Student: The target is a metallo-beta-lactamase domain-containing protein from Acidobacteriota: MITFDQSLSVYFNGEEIKVIHFPAGHTDGDSIIFFTTSNVIHMGDDFFSGSFPFVDLDSGGSVQGMAKNIGEIIPKISPGAKIIPGHGPISSIDDVKAYHRMLLGTTAFIQKKISARKSLAQIKKEGLPAEWKSWGEGFIKTDQWIDLVYLSLTKQKMGGRSRAH

The starting design is an 82-residue minibinder: GIDDVLEAYRAAFRRLRKLDEPELQEAFEKMADESDFSEEEKEQFHQLWRILRRHLGSPRDVIIILILLLFLALHRRHHHHH

This is the structural model for those sequences.
């Protein structure tokens, strides 16, 4: 298995292809593919342009991992790159940066509520800051995103798995 | 231009991502058969598939990469490189 710090470069038909693997983000192992000659980046399900992503917690994904991975990829994006998201229009580095700010901002907001001992139900009743409202108009709605972030932040520490073996 | 190619791929990608691996393989082979690629070029795609499979954990991801590469390769064929 190729890890995040390992990459593959393949040359084919005038194109250079670089593959970068990320640890737990959307799932427990994701790849971002750079077509460096064309200056095209396929980010797939790691990047939903302008909307909340799906994060498969049951397959080892995490919201914190996704935020970390996006932050690490941004310096590798050349300014003119065309970026193919899992959902939404063909995007630019500015769109990836906005997505990263959303991941960090909504995660930090929900963490503060957890630290203030608010329940999941109360956090959902309060909702997210208005700046994130449009992000919940895609496949993952605001309430679902709050659920995913809350569970990602708390699930790893609670250890609620069955002990029956 | 490249923008038109990428929009075509993006539209296709929304449908492709719903397919399972055998359906994706069939879609790729159909797209390749409908192209003007020679038998040598088709063999090169198969060789690339074998290389990528050794290094990527997801066969789906390999096929999706090949489809995007096919779109990019067709775009590039409009350009004379002499």
């Amino acid at each position: 298995m190729i890890t995040f710090d390992q990459s593959l470069s393949v040359y084919f038909n005038g194109e250079e292809i670089k593959v970068i693997h990320f640890p737990a983000g959307h799932t427990d192992g994701d790849s971002i593919i750079f077509f460096t000659t064309s200056n095209v980046i396929h980010m797939g399900d790691d990047f939903f342009s302008g909307s909340f992503p799906f994060v498969d917690l049951d397959s080892g994904g995490s919201v914190q991992g996704m935020a970390k991975n996006i932050g690490e990829i941004i310096p590798k994006i050349s300014p003119g790159a065309k970026i193919i998201p899992g959902h939404g229009p063909i995007s630019s580095i500015d769109d990836v940066k906005a997505y990263h700010r959303m991941l960090l901002g909504t995660t930090a907001f929900i963490q503060k509520k957890i630290s203030a001992r608010k329940s999941l139900a109360q956090i959902k009743k309060e909702g997210l800051p208005a700046e994130w409202k449009s992000w919940g108009e895609g496949f993952i709605k605001t309430d679902q995103w709050i659920d995913l972030v809350y569970l990602s932040l708390t699930k790893q520490k609670m250890g609620g798995r069955s002990r029956a073996h | 231009g490249i923008d038109d190619v990428l929009e075509a791929y993006r539209a296709a990608f929304r449908r492709l991502r719903k397919l399972d691996e055998p359906e994706l393989q069939e879609a790729f082979e159909k797209m390749a058969d409908e192209s003007d690629f020679s038998e040598e070029e088709k063999e090169q795609f198969h060789q690339l598939w074998r290389i990528l499979r050794r290094h990527l954990g997801s066969p789906r991801d390999v096929i999706i990469i090949l489809i995007l590469l096919l779109f990019l390769a067709l775009h590039r064929r409009h350009h004379h490189h002499h």

How does it sit?

Tutor: Its first, third and fourth helices lie against the target's strands and adjoining loops. Helix 1 covers target Val40, Ile84 and Ile90, helix 3 meets Leu8 and Phe12, and helix 4 lies across Ile33 and Phe35. Every structure and outcome here comes from computation rather than measurement.

Student: Can R10M be regarded as beneficial for engaging the target?

Tutor: Yes, it is predicted to be beneficial. In helix 1, Arg10 rests against target Pro89 and Ile90, whereas Met10 reaches Ile84 and Ile90. An uncharged, flexible chain probably suits those isoleucines better. This candidate becomes the working design.

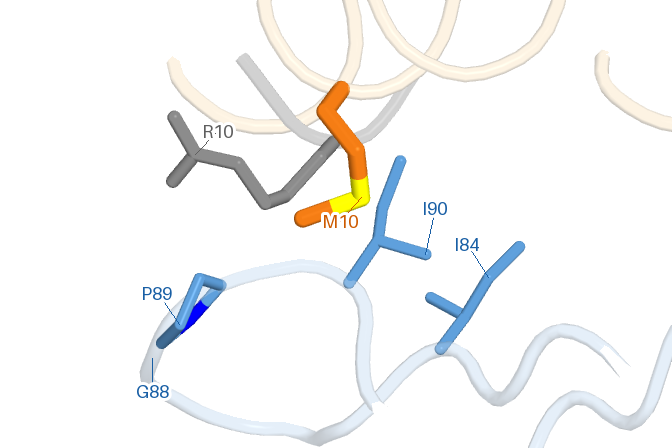
R10M is shown near target Ile84, Pro89 and Ile90, with the old side chain gray, the new one orange and target residues blue. Each close-up shows one of several predicted models, with close polar atoms joined by dashes; the text counts only contacts that most of the models share.

Student: Would the R76F candidate outcompete the working design?

Tutor: No, it is expected to lose. Arg76, in helix 4, forms a salt bridge with target Glu15 and hydrogen bonds to Ser38 and the Asn13 backbone. Phenylalanine merely leans on Ser38, and its ring cannot replace those polar bonds. Arg76 stays.

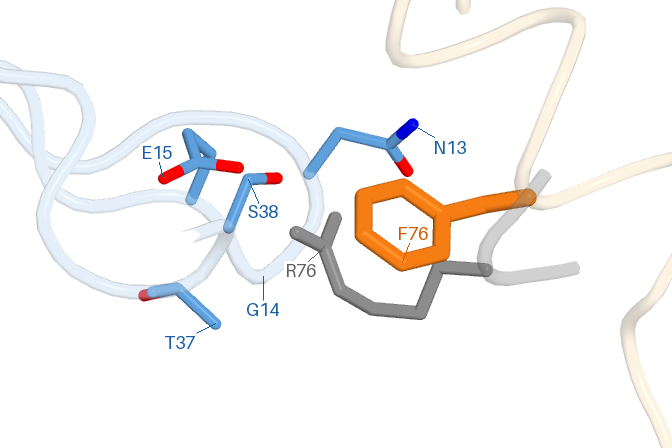
R76F is shown with target Asn13, Glu15 and Ser38.

Student: Is F45L+H55F an upgrade for binding?

Tutor: Yes, a predicted upgrade, and both helix 3 edits are kept. Leu45 touches target Phe12, as Phe45 does. His55 meets target Leu8 and makes a backbone hydrogen bond to Ser31, while Phe55 lies against Ser7, Leu8 and Val19. Binder Phe37 also gains contact with target Phe12. Fuller hydrophobic coverage may explain the gain, though neither edit can be credited alone.

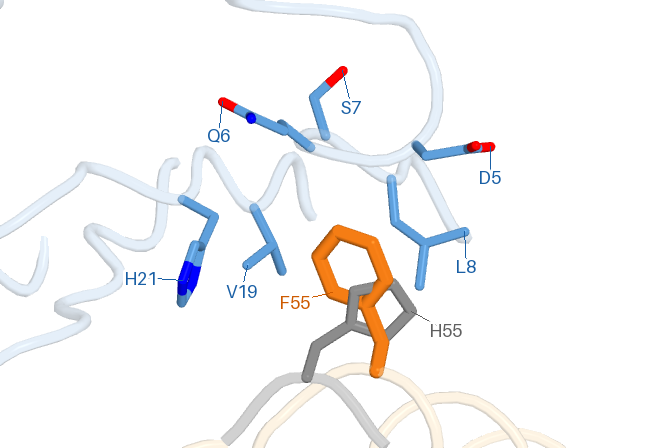
H55F is shown with target Ser7, Leu8, Val19 and His21.

Student: Does F13R represent an improvement in binding?

Tutor: Yes, a computed improvement, so it carries forward. In helix 1, Phe13 rests on target His42; Arg13 instead hydrogen bonds to the backbone of target Pro85. That bond may outweigh the accompanying losses, as binder Tyr9 lets go of His42 and binder Met10 leaves target Ile84.

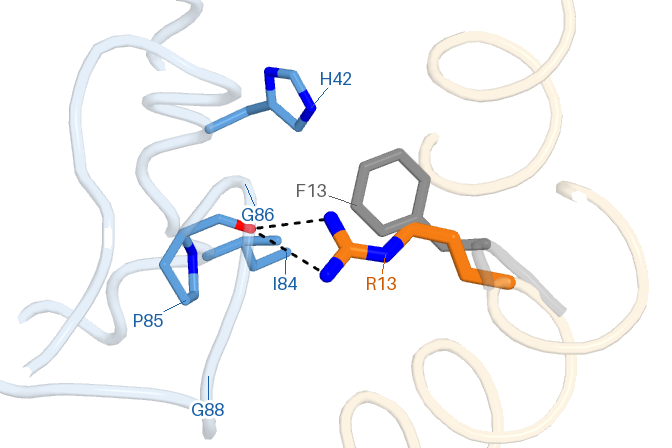
F13R is shown with target His42, Ile84 and Pro85.

Student: Can L48A+L68I be considered beneficial?

Tutor: No, it is predicted to be inconsequential, and neither edit is kept. Shortening Leu48 in helix 3 nearly removes its contact with target Val10, while Ile68 in helix 4 retains leucine's target partners, Phe35, His42 and Ile84. New contacts from binder Ile51 to target Leu8 and binder Ile65 to Phe35 may compensate.

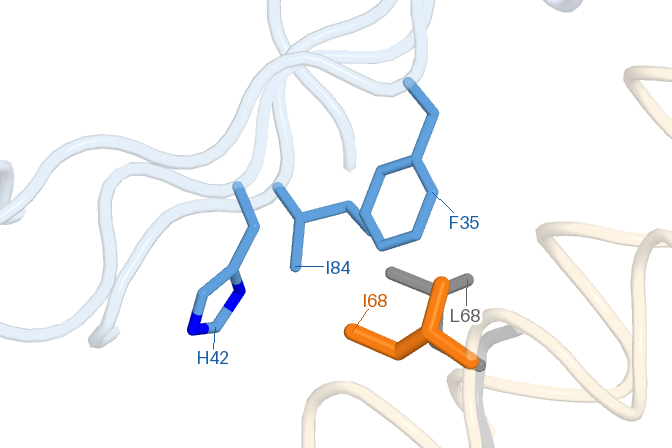
L68I is shown with target Phe35, His42 and Ile84.

Student: Would the A12K candidate outcompete the working design?

Tutor: Plausibly not; they look evenly matched in the predictions. Neither alanine nor lysine makes lasting contact with the target from this spot in helix 1, so the added charge seems to have no partner. Ala12 remains.

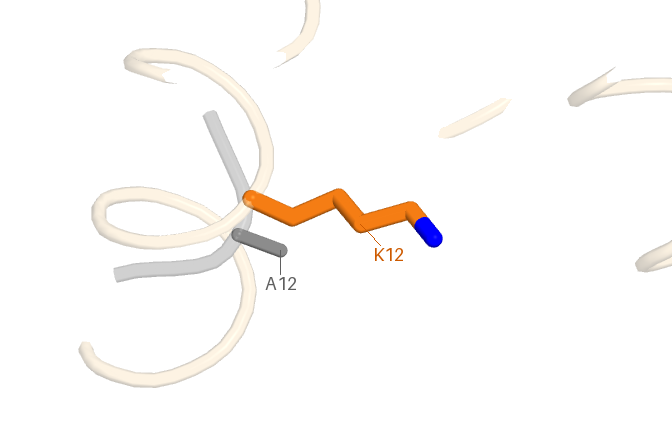
A12K is shown with no target residue near enough to draw.

Student: Is R76K an upgrade over the working design?

Tutor: No, it is modelled as a sideways move, so Arg76 stays. In the working design, arginine hydrogen bonds to the backbone of target Gly14 and touches Gly14, Glu15 and Thr37. Lysine keeps only the hydrogen bond, and binder Glu41 loses its bond to target Asn13. A long, positive hydrogen bond donor appears sufficient here.

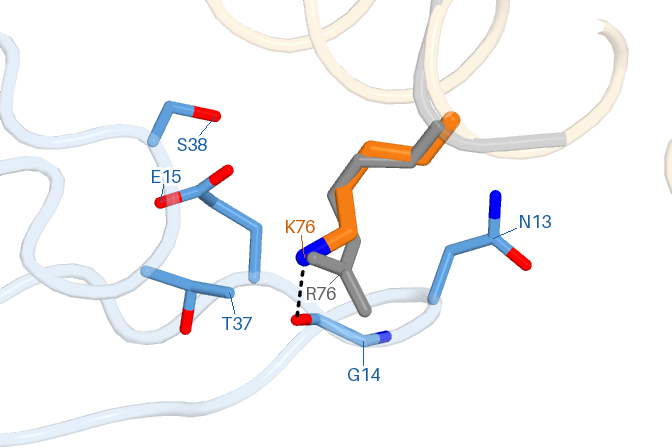
R76K is shown with target Gly14, Glu15 and Thr37.

Student: Does M10S+R76N improve binding?

Tutor: No, it is a predicted regression and is dropped. Ser10 scarcely reaches target Ile90, which methionine covers. Asn76 loses the bond to target Gly14 and only grazes Glu15 and Ser38, and binder Glu41 again releases target Asn13. Both replacements may be too short, but their costs cannot be separated.

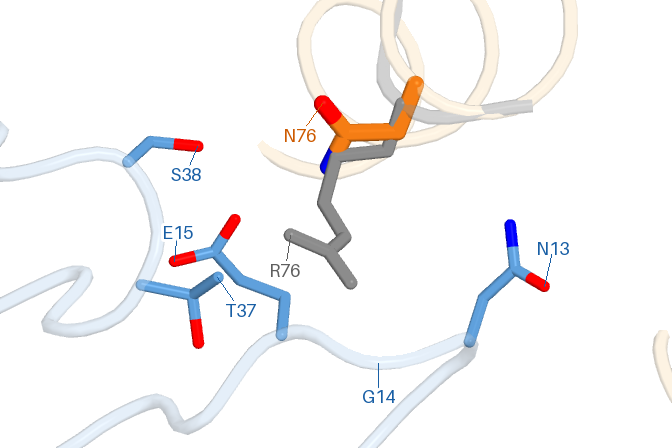
R76N is shown with target Gly14, Glu15 and Ser38.

Student: Can D3G be regarded as beneficial for engagement?

Tutor: No, its computed effect is inconsequential. Asp3, early in helix 1, forms a salt bridge with target Lys82, whereas glycine hardly brushes Lys82 and Ile90. The bridge seems to add little, perhaps because water competes for both charges. Asp3 is retained.

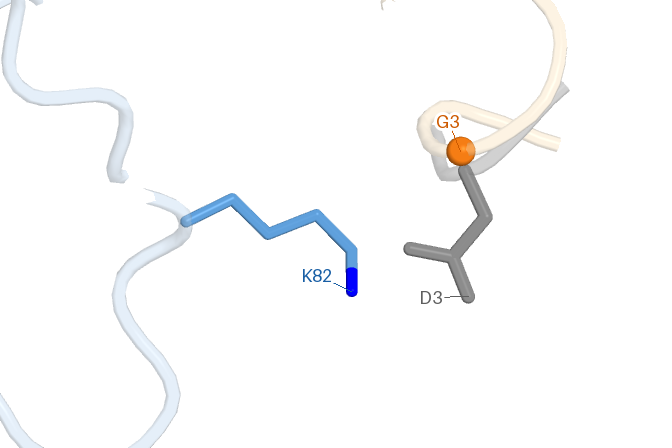
D3G is shown beside target Lys82.

Student: Would L6R+F55Y outcompete the working design?

Tutor: No, it is expected to lose by a wide margin and is set aside. Binder Leu6 nestles against target Val40, Lys82 and Ile90, and binder Phe55 against target Phe4, Leu8 and Val19. The candidate cannot be placed reliably, so its contacts are unknown. Arginine would bring positive charge near a lysine, and tyrosine a hydroxyl into a hydrophobic patch; either or both could be responsible.

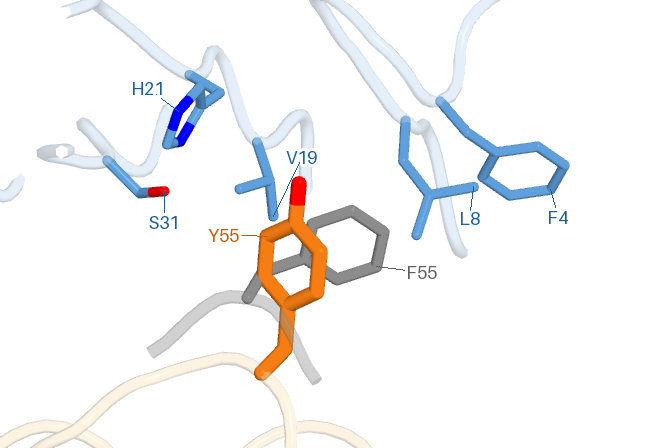
F55Y, laid onto the earlier design's pose, is shown with target Phe4, Leu8 and Val19.

Student: Is Y9D+R77E an upgrade for binding?

Tutor: No, it is a large predicted downgrade, and neither edit stays. Tyr9 in helix 1 covers target Ile84, which aspartate hardly reaches. Position 77 in helix 4 only skims target Asn13, before and after. Hydrogen bonds from binder Arg17 to target Gly86 and binder Glu41 to Asn13 also vanish. Putting a charge beside Ile84 is a plausible cause, but the charge reversal at 77 may contribute.

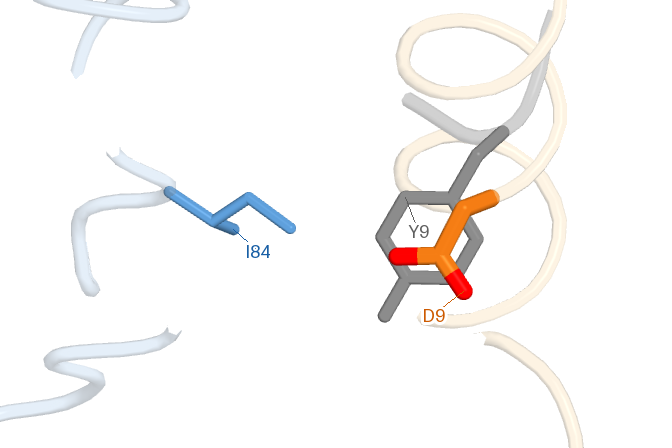
Y9D is shown beside target Ile84.

Student: Does L48I+L56F represent an improvement?

Tutor: Yes, modelled binding improves, and both edits join the working design. Leu48 contacts target Val10, and Ile48 adds Phe12. In the loop after helix 3, Leu56 only grazes target Ser31 and Ile33, while the larger Phe56 settles against both. Binder Leu68 loses target His42, but together the edits seem to fit the strands more closely.

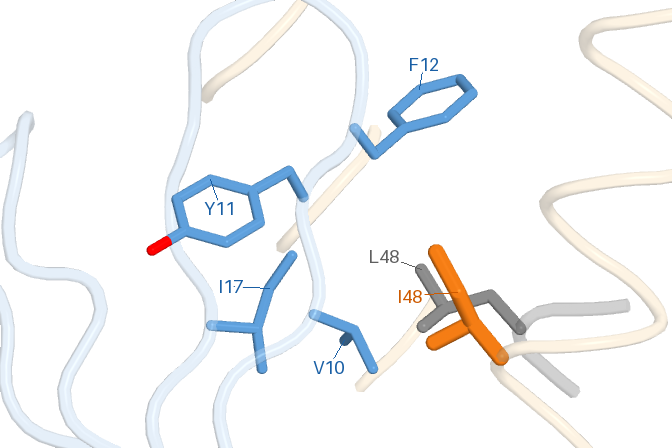
L48I is shown with target Val10, Phe12 and Ile17.

Student: Can Q44W be counted as beneficial?

Tutor: No, it is inconsequential for predicted binding, so Gln44 remains in helix 3. Both side chains lie against target Phe12, and tryptophan adds a hydrogen bond to the Tyr11 backbone. The contacts don't explain why that brings no gain.

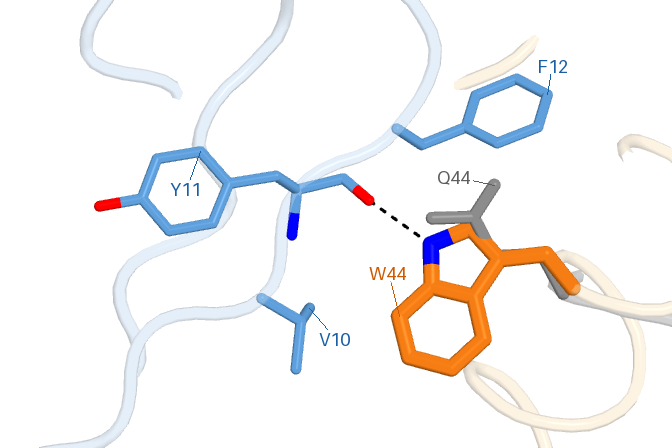
Q44W is shown with target Val10, Tyr11 and Phe12.

Student: Would L6W+L45F outcompete the working design?

Tutor: No, it is predicted to lose heavily and is discarded. Trp6 keeps target Val40 and Lys82 but loses Ile90, while position 45 touches target Phe12 either way. Binder Ile2, Phe37 and Glu41 lose their respective target partners, Val40, Phe12 and Asn13. The bulkier rings may displace their neighbours, though neither edit is tested alone.

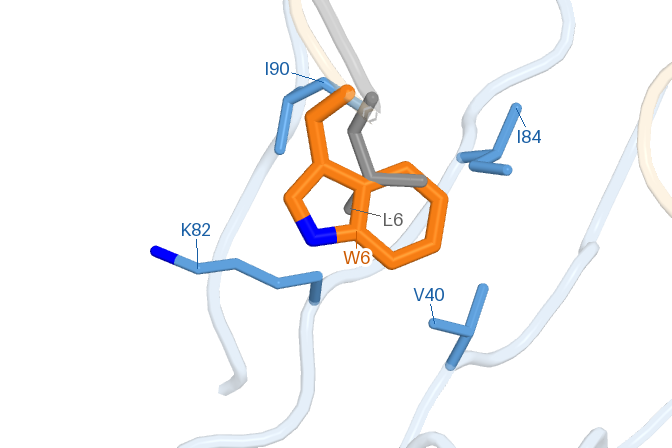
L6W is shown with target Val40, Lys82 and Ile90.

Student: Is D3F an upgrade over the working design?

Tutor: No, it is a computed sideways move and is not adopted. Phe3 trades the salt bridge with target Lys82 for contact with Ile90, and binder Leu6 gains target Ile84. With aspartate, glycine and phenylalanine faring alike, this position looks tolerant.

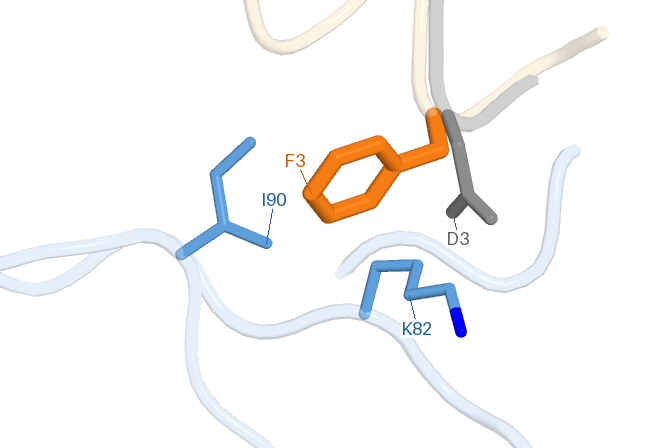
D3F is shown with target Lys82 and Ile90.

Student: Does I48R improve binding to the target?

Tutor: No, the prediction is a regression, so Ile48 stays. Arginine keeps target Val10 and gains Tyr11, including a hydrogen bond to its backbone, but gives up Phe12. Binder Leu68 regains target His42, yet binder Ile2 and Leu72 lose target Val40, and binder Phe55 loses target His21. A long, charged chain probably fits this hydrophobic patch poorly.

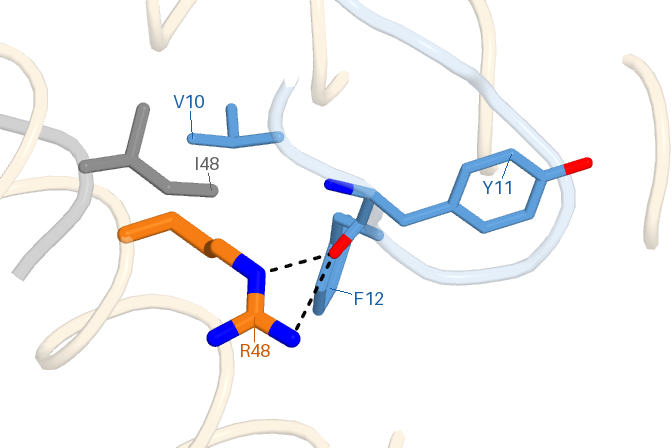
I48R is shown with target Val10, Tyr11 and Phe12.

Student: Which design comes out best overall?

Tutor: The one carrying R10M+F13R+F45L+L48I+H55F+L56F. Its interface is modelled with confidence, and it is predicted to bind far better than the start. Its sequence is: GIDDVLEAYMAARRRLRKLDEPELQEAFEKMADESDFSEEEKEQLHQIWRILRRFFGSPRDVIIILILLLFLALHRRHHHHH

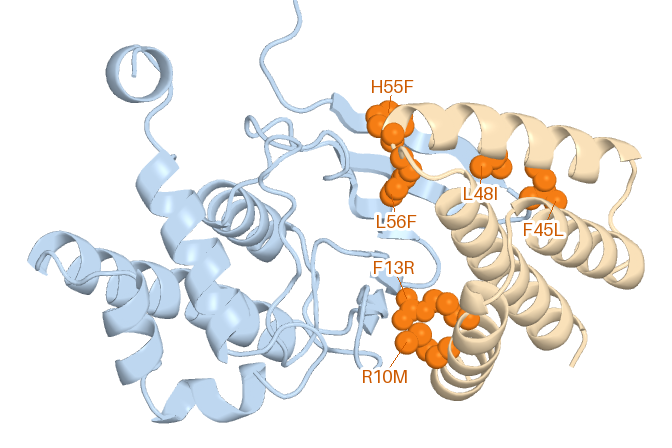
The whole final complex is shown with the target pale blue, the binder pale orange and side chains that differ from the start as orange spheres.

Student: What does this target want from a binder?

Tutor: The predictions favor hydrophobic side chains fitted to its strands. On helix 1, that means Leu6, Tyr9 and Met10 over target Val40, Ile84 and Ile90. Binder Leu45 and Ile48 cover the patch at target Val10 and Phe12, while the aromatic Phe55 and Phe56 cover target Leu8, Val19 and Ile33. Apart from Met10, that evidence comes from paired edits. Helix 4 adds Leu68, Leu69 and Leu72 around target Phe35.

Around that core, they favor long, positive donors that reach the target's backbone: arginine at binder position 13, and arginine or lysine at 76. Positions 3, 12 and 44 accept the replacements tried.

They argue against phenylalanine at 76 and arginine at 48. They also disfavor the pairs that shorten 10 and 76, enlarge 6 and 45, make 6 and 55 more polar, or put acids at 9 and 77.